A methionine on a helix of the target, a DUF6894 family protein from Phenylobacterium sp., marks a hydrophobic patch that lies beside a loop rich in histidines and acidic residues. The binder is an antibody Fv that spans both features. All structures and effects described here come from computational prediction, and none is measured.

Target sequence: MPKFYFHTQDGHVTHDEDGTILPNLASARREAVRISCQMLRMREDEFWLTRSWQMTVTDEVGLVLFPIDVAAHLSPAVAGTLP

Starting design: VH: QVQLQQSDAELVKPGASVKISCKASGYTFTDKAMHWVKQKPEQGLEWIGYIRPSDGYTKYNEKFKGKATLTADKSSSTAYMQLNSLTSEDSAVYFCKMSGDDYWGQGTTLTVSS VL: DIVMTQSQKFMSTSLGNRVSVTCKASQNVLNRLAWFQQKPGQSPKTLIYSASVRASGVPDRFTGSGSGTDFTLTINNVQSEDLAEYFCQQYFVSPRTFGGGTKLEIK

Here is the predicted structure of the unmutated complex.
């Protein structure tokens, strides 16, 4: 059974040192979305510090399978005025 | 078989520092993160942090930043936790634990006494 | 920090009975929930990870269930060697946090 690792980044990298056993890549994609949604929900204020959040999903040997990128882009009207 | 052998119990005075060791055998030391856990009888278990021996990356519970320093020596397959500025609140049993699998050290009892 | 609550600190039972230890997370931790057993004078031992997956060598009478915020460790056909304290732990986000523990006694 393959094992997948869900590494995250929002200014600095957080490594998934445990991994998750899932039957296939389709299951890993669903799990990646579930993790991302819940982590972003828990980080509502922190997200806006960098306006970006990324997940990198790897296999057991560290081969990158796919990323998930979440970014917010500010209009020119406000880009120079945020804290 | 995998074994995590921790250093012996310590009796120290307040204000001192100690360095607890955790020697790993039976697996490739750099393949797994090493976690540290504090246990007090009536206060339960607290996660201190982990170190990844391959590159020295550490992650700390904010409660233990400044109190604990985690290091690893790849050549001896040994993880270390240094505890600074000891007080009676630091008296506890400390465990190392290998990430991902069910292997714990035997525990190191620290007693901080005046 | 995610608070893990085990509402019963003590439970008593008889040999052969079924007991359930509960654990509640203050926020959704998906299935990133582990159960540990600690016998007196010993290191903790992992029983369950991913909420419901038994660790290697753990008897079938231990089962984990639940997801999100509410989790249960069920021990069927309780044996004398099950006299221990049981902890839940979430490992979804840092810091990893433990429940306060539930001591199982056998009458």
């Amino acid at each position: 059974m393959p094992k997948f690792y869900f590494h995250t980044q929002d200014g600095h990298v957080t490594h998934d040192e445990d991994g998750t056993i899932l039957p296939n890549l389709a299951s890993a994609r669903r799990e990646a979305v579930r993790i991302s949604c819940q982590m972003l929900r828990m980080r509502e204020d922190e997200f806006w510090l960098t306006r970006s959040w990324q997940m990198t999903v790897t296999d057991e040997v560290g081969l990158v399978l796919f990323p998930i990128d979440v970014a917010a882009h500010l209009s020119p009207a406000v880009a120079g005025t945020l804290p | 078989q995998v074994q995590l052998q921790q250093s012996d119990a310590e009796l120290v005075k307040p204000g001192a520092s100690v360095k607890i060791s955790c020697k790993a055998s039976g697996y490739t030391f750099t393949d797994k993160a090493m976690h540290w856990v504090k246990q007090k009888p009536e206060q339960g278990l607290e996660w201190i942090g982990y170190i990844r021996p391959s590159d020295g990356y550490t992650k700390y519970n904010e409660k233990f930043k400044g109190k604990a320093t985690l290091t690893a020596d790849k050549s001896s397959s040994t993880a270390y936790m240094q505890l600074n500025s000891l007080t009676s609140e630091d008296s506890a049993v400390y465990f190392c634990k290998m990430s991902g699998d069910d292997y714990w050290g035997q525990g190191t009892t620290l007693t901080v006494s005046s | 920090d995610i608070v893990m609550t085990q509402s019963q600190k003590f439970m008593s039972t008889s040999l052969g009975n079924r007991v359930s230890v509960t654990c509640k997370a203050s926020q959704n931790v998906l299935n990133r929930l582990a159960w540990f057993q600690q016998k007196p004078g010993q290191s903790p031992k992992t029983l369950i990870y991913s909420a419901s997956v038994r660790a290697s060598g753990v008897p079938d009478r231990f089962t984990g269930s639940g997801s999100g915020t509410d989790f249960t460790l069920t021990i069927n056909n309780v044996q004398s060697e099950d006299l221990a304290e049981y902890f839940c732990q979430q490992y979804f986000v840092s810091p990893r946090t433990f429940g306060g523990g539930t001591k199982l006694e056998i009458k």

Numbering runs sequentially along each chain, and binder residues are labelled heavy or light. In the starting design, light L30, F92 and V93 cover target I35, Q38, M39 and M42 between them, while the heavy chain meets the target loop from V13 to D18. Each variant is built on and compared with the template, the best design so far.

Light L30I with light F92L decreases predicted affinity. In CDR-L3, light F92 lies against target I35, Q38, M39 and M42, whereas leucine only grazes the first three. In CDR-L1, light I30 keeps target Q38 but trades I35 for R34. Heavy S99 also loses its hydrogen bond to the target E17 backbone. Thinner coverage of the helix may contribute, although neither mutation is isolated.

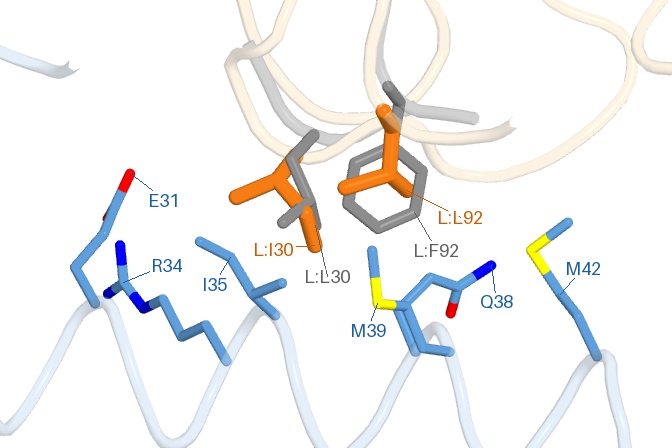
Light F92L and L30I near target R34, I35, Q38, M39 and M42, with old side chains in gray, new ones in orange and target residues in blue. Each close-up shows one of several predicted models, with close polar atoms joined by dashes; the text counts only contacts that most of the models share.

Heavy R52Y, light L30I and light V93I together leave predicted affinity about the same, and the template stays. In CDR-H2, heavy R52 hydrogen-bonds to target H15; the tyrosine rests against target H12 and H15 and bonds to the H15 backbone. Light I93 adds target R43, while light I30 meets only R34. The pose shifts, and new contacts at target H12 may be offset by the loss of heavy A33 and Y50 packing against target E17.

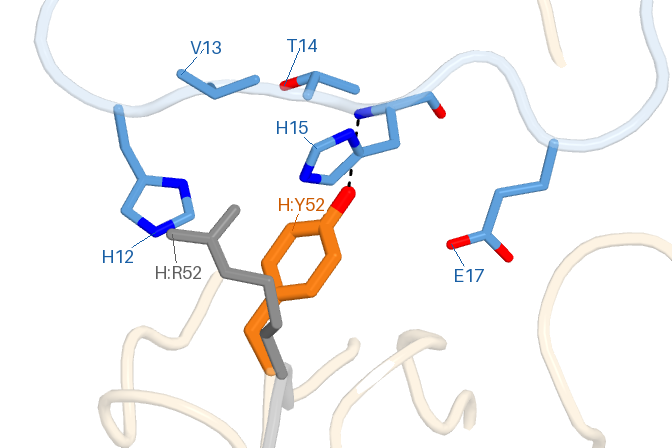
Heavy R52Y near target H12, H15 and E17, with the old binder superimposed on the new pose.

Predicted affinity decreases sharply with heavy Y50K, heavy R52N and light R32V. In the template, heavy Y50 touches target E17, heavy R52 bonds to target H15, and light R32 makes a hydrogen bond to target T20 and a salt bridge with E31. Valine can form neither polar link, but the variant cannot be placed reliably on the target, so the cause remains uncertain.

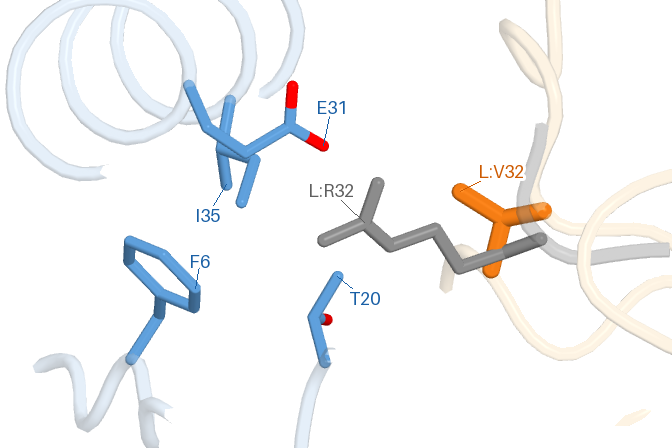
Light R32V overlaid on the template pose, near target F6, T20, E31 and I35.

The pair light R32D and light F92D also causes a large decrease in predicted affinity, and no dependable binding mode emerges. Judging from the template, one aspartate would face target E31 in place of a favorable positive charge, and the other would put a carboxylate on the hydrophobic patch. Either could be costly.

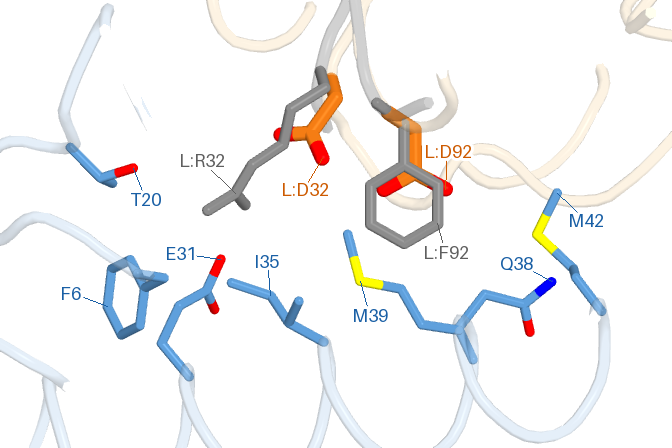
Light F92D and R32D overlaid on the template pose, near target E31, I35, M39 and M42.

Heavy D101N alone makes no appreciable difference to predicted affinity and is not retained. Neither aspartate nor asparagine at this CDR-H3 position holds a stable contact with the target, which suggests that the charge matters little in this template.

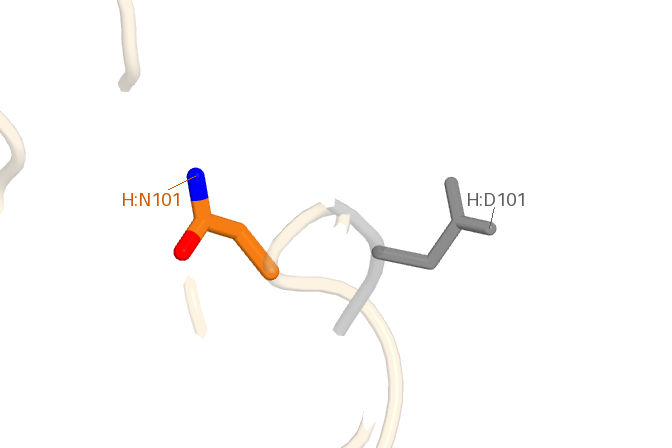
Heavy D101N, with no target residue near enough to be shown.

With heavy S99G and light F92K, predicted affinity decreases steeply. Glycine removes the hydroxyl from a residue that hydrogen-bonds to target D18 and the E17 backbone, and lysine brings a charge to where the phenyl ring covers the target methionines. Both are plausible liabilities, but the modelled complex is too uncertain to show new contacts.

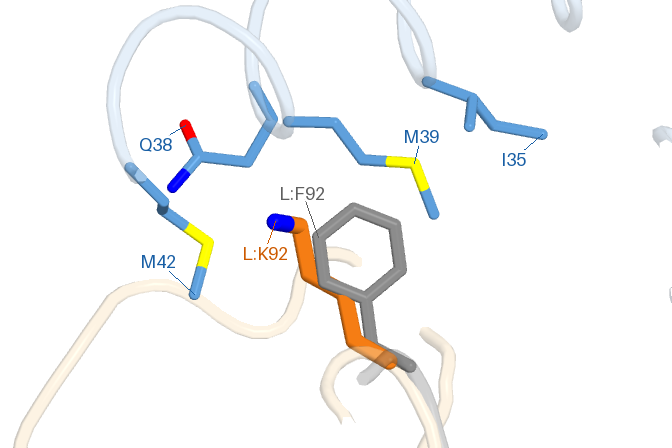
Light F92K overlaid on the template pose, near target I35, Q38, M39 and M42.

Combining heavy R52Y, light N31T and light V53T increases predicted affinity, and this variant becomes the template. Heavy Y52 again lies against target H12 and H15 and bonds to the H15 backbone, while heavy Y57 moves from target H15 to H12. Aromatic rings plausibly suit these histidines. Light T31, like the asparagine, only brushes target E31, and light T53 comes just within reach of target I21. Light R32 gains a salt bridge with target D16 and light Y49 a hydrogen bond to target K3, although heavy A33 and Y50 leave target E17. No single mutation can take the credit.

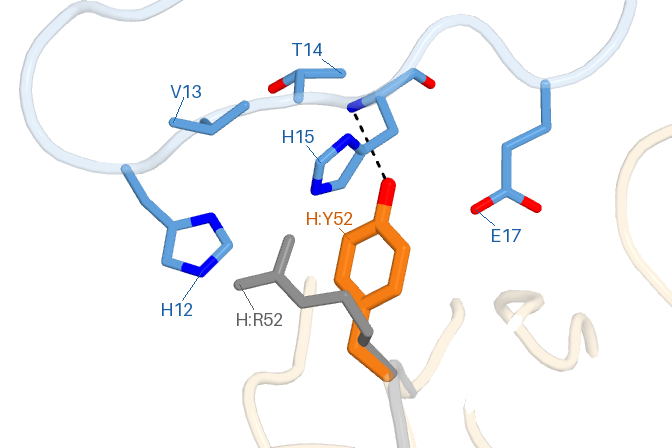
Heavy R52Y beside target H12, V13, T14, H15 and E17, with the old binder superimposed on the new pose.

Light L30W on its own greatly decreases predicted affinity. The template leucine fits against target R34, I35 and Q38, whereas the tryptophan variant has no well-defined placement. The indole is probably too bulky for this spot on the helix.

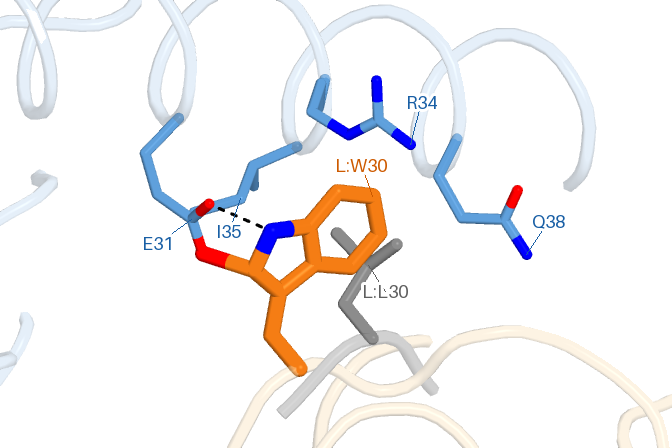
Light L30W near target E31, R34, I35 and Q38.

Predicted affinity decreases with light T53I. The faint contact between this CDR-L2 threonine and target I21 disappears, although light F92 gains packing against target I35. A small polar residue may be preferable at this edge of the interface, but the contacts do not clearly explain the result.

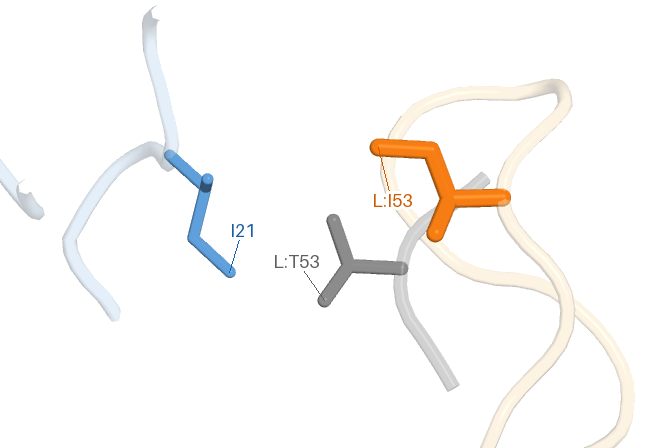
Light T53I near target I21.

Heavy D101N paired with light L30I increases predicted affinity, and both mutations are carried forward. The backbone of heavy N101 hydrogen-bonds to target D18, where the aspartate has no lasting contact. Light I30 keeps the leucine's contacts with target R34, I35 and Q38. Elsewhere, light T31 bonds to target E31 and light F92 settles against target I35. Both mutations appear in earlier variants that bring no gain, so the benefit seems to depend on their pairing or on the changed template.

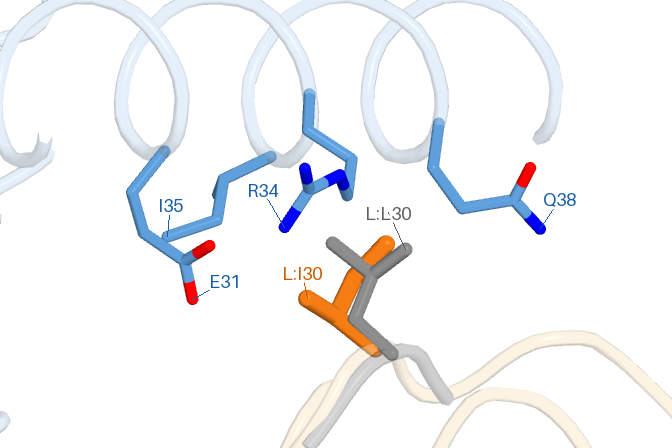
Light L30I near target E31, R34, I35 and Q38.

A variant carrying heavy Y52V, heavy Y57A and light T31Q shows a decrease in predicted affinity. The smaller heavy-chain residues give up the tyrosines' contacts with target H12 and H15, and light Q31 loses the threonine's bond to target E31. As the pose shifts, the bonds from heavy D55 to target H12 and from heavy N101 to target D18 also break. New contacts, including a salt bridge from light R96 to target D18, apparently do not compensate.

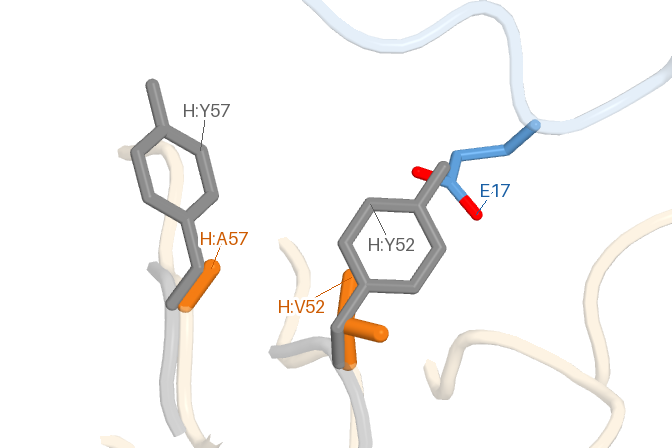
Heavy Y52V and Y57A near target E17, with the old binder superimposed on the new pose.

The single mutation heavy S99D increases predicted affinity and joins the template. Serine and aspartate both sit against target E17, and the aspartate brings a negative charge close to that glutamate. Such a pairing would normally be unfavorable, so the contacts leave this gain unexplained.

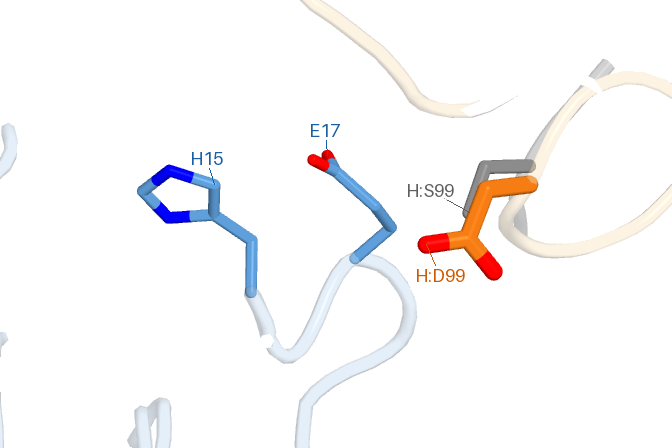
Heavy S99D near target H15 and E17.

Predicted affinity is essentially unchanged by light Q27R with light F92L, and neither is kept. Light R27 preserves the glutamine's contact with target M42 but approaches the like-charged target R41. Light L92 retains target Q38 and M39 while losing I35 and M42. Added contacts, from light V93 to target M39 and from heavy Y50 to target T14, may make up for the smaller side chain.

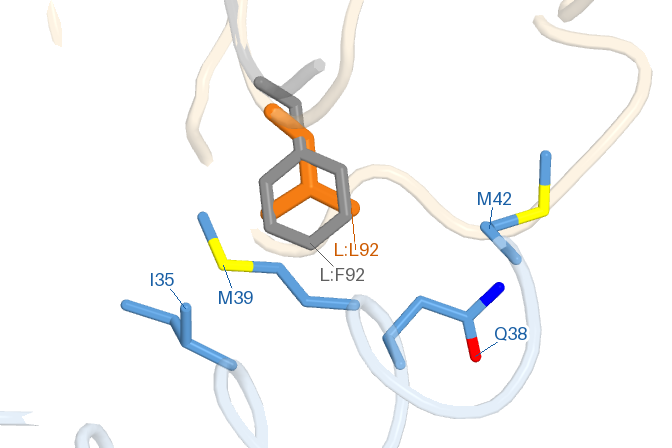
Light F92L near target I35, Q38, M39 and M42.

Heavy D55G with light F92W produces a large decrease in predicted affinity. Glycine removes the side chain of a residue that hydrogen-bonds to target H12, and tryptophan may crowd the helical patch that phenylalanine covers. The variant has no reliable pose, and the two effects cannot be separated.

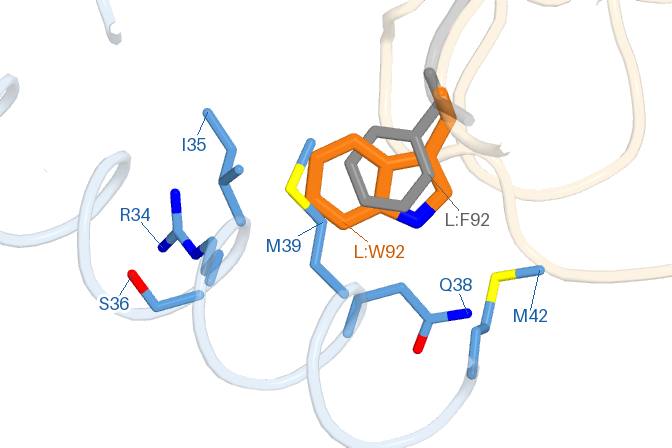
Light F92W overlaid on the template pose, near target I35, Q38, M39 and M42.

When heavy N101H, light I30L and light Y49N are combined, predicted affinity decreases. Heavy H101 still hydrogen-bonds to target D18, and light L30 touches target R34 and I35 as the isoleucine does. The clearest loss is in the framework, where light Y49 bonds to target K3 and leans on D18, while the shorter asparagine scarcely reaches D18. This may underlie the result, though it is not tested alone.

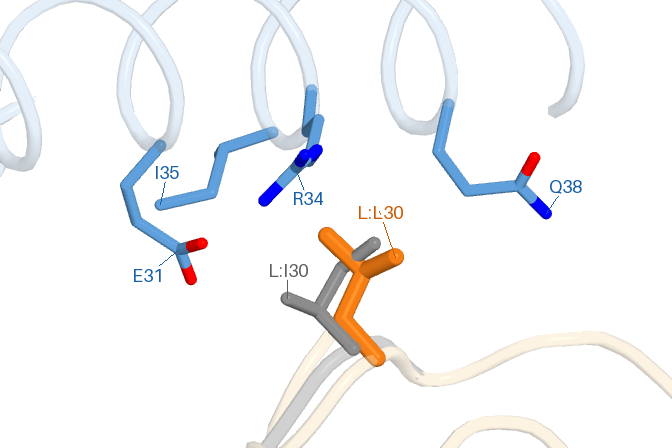
Light I30L near target E31, R34, I35 and Q38.

Heavy G100N together with light T31S decreases predicted affinity. Heavy G100 skims target E17 and D18, whereas the asparagine presses against E17. Light S31 loses the threonine's slight contacts with target T20 and E31. Light R32 turns from target D16 toward T20, E31 and I35, and light N28 no longer packs against target Q38. These mixed changes point to no single cause.

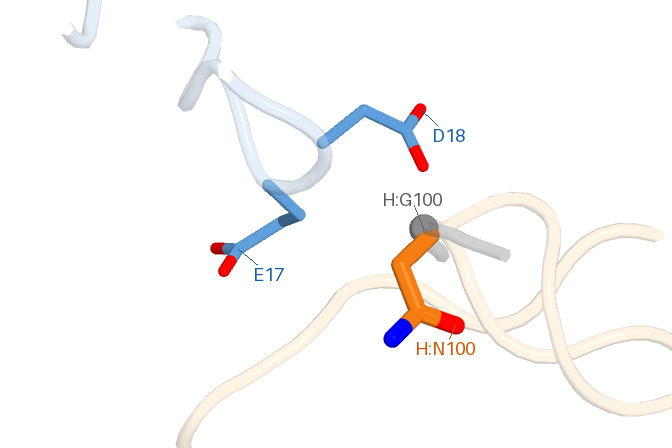
Heavy G100N near target E17 and D18.

The best design overall carries heavy R52Y, S99D and D101N with light L30I, N31T and V53T, and its predicted affinity is far higher than that of the starting design. Its interface is modelled with confidence.

Final design: VH: QVQLQQSDAELVKPGASVKISCKASGYTFTDKAMHWVKQKPEQGLEWIGYIYPSDGYTKYNEKFKGKATLTADKSSSTAYMQLNSLTSEDSAVYFCKMDGNDYWGQGTTLTVSS VL: DIVMTQSQKFMSTSLGNRVSVTCKASQNVITRLAWFQQKPGQSPKTLIYSASTRASGVPDRFTGSGSGTDFTLTINNVQSEDLAEYFCQQYFVSPRTFGGGTKLEIK

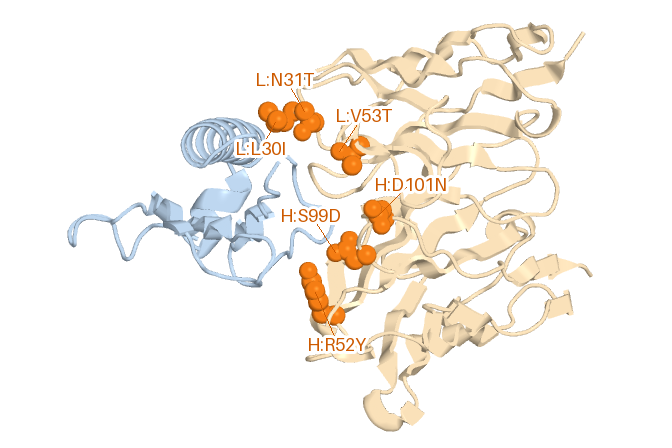
The whole final complex, with the target in pale blue, the binder in pale orange and side chains that differ from the start as orange spheres.

On the target helix, the predictions favor hydrophobic side chains of fitting size: phenylalanine at light 92 over target I35, Q38, M39 and M42, and isoleucine or leucine at light 30 against target R34 and I35. Light I2, Q27 and V93 surround target M42, and light N28 bonds to target Q38. Along the target loop, they favor tyrosines at heavy 52 and 57 and aspartate at heavy 55 around target H12 and H15. Aspartate, glycine and asparagine at heavy 99 to 101 suit the modelled site at target E17 and D18, with light R32 pairing with target D16 and light Y49 reaching target K3 and D18. At the edge, threonine is preferred to isoleucine at light 53.

The predictions argue most directly against tryptophan at light 30. On the evidence of combined mutations only, they also disfavor a charge or tryptophan at light 92, replacement of light R32, and small residues in place of the tyrosines at heavy 52, heavy 57 and light 49.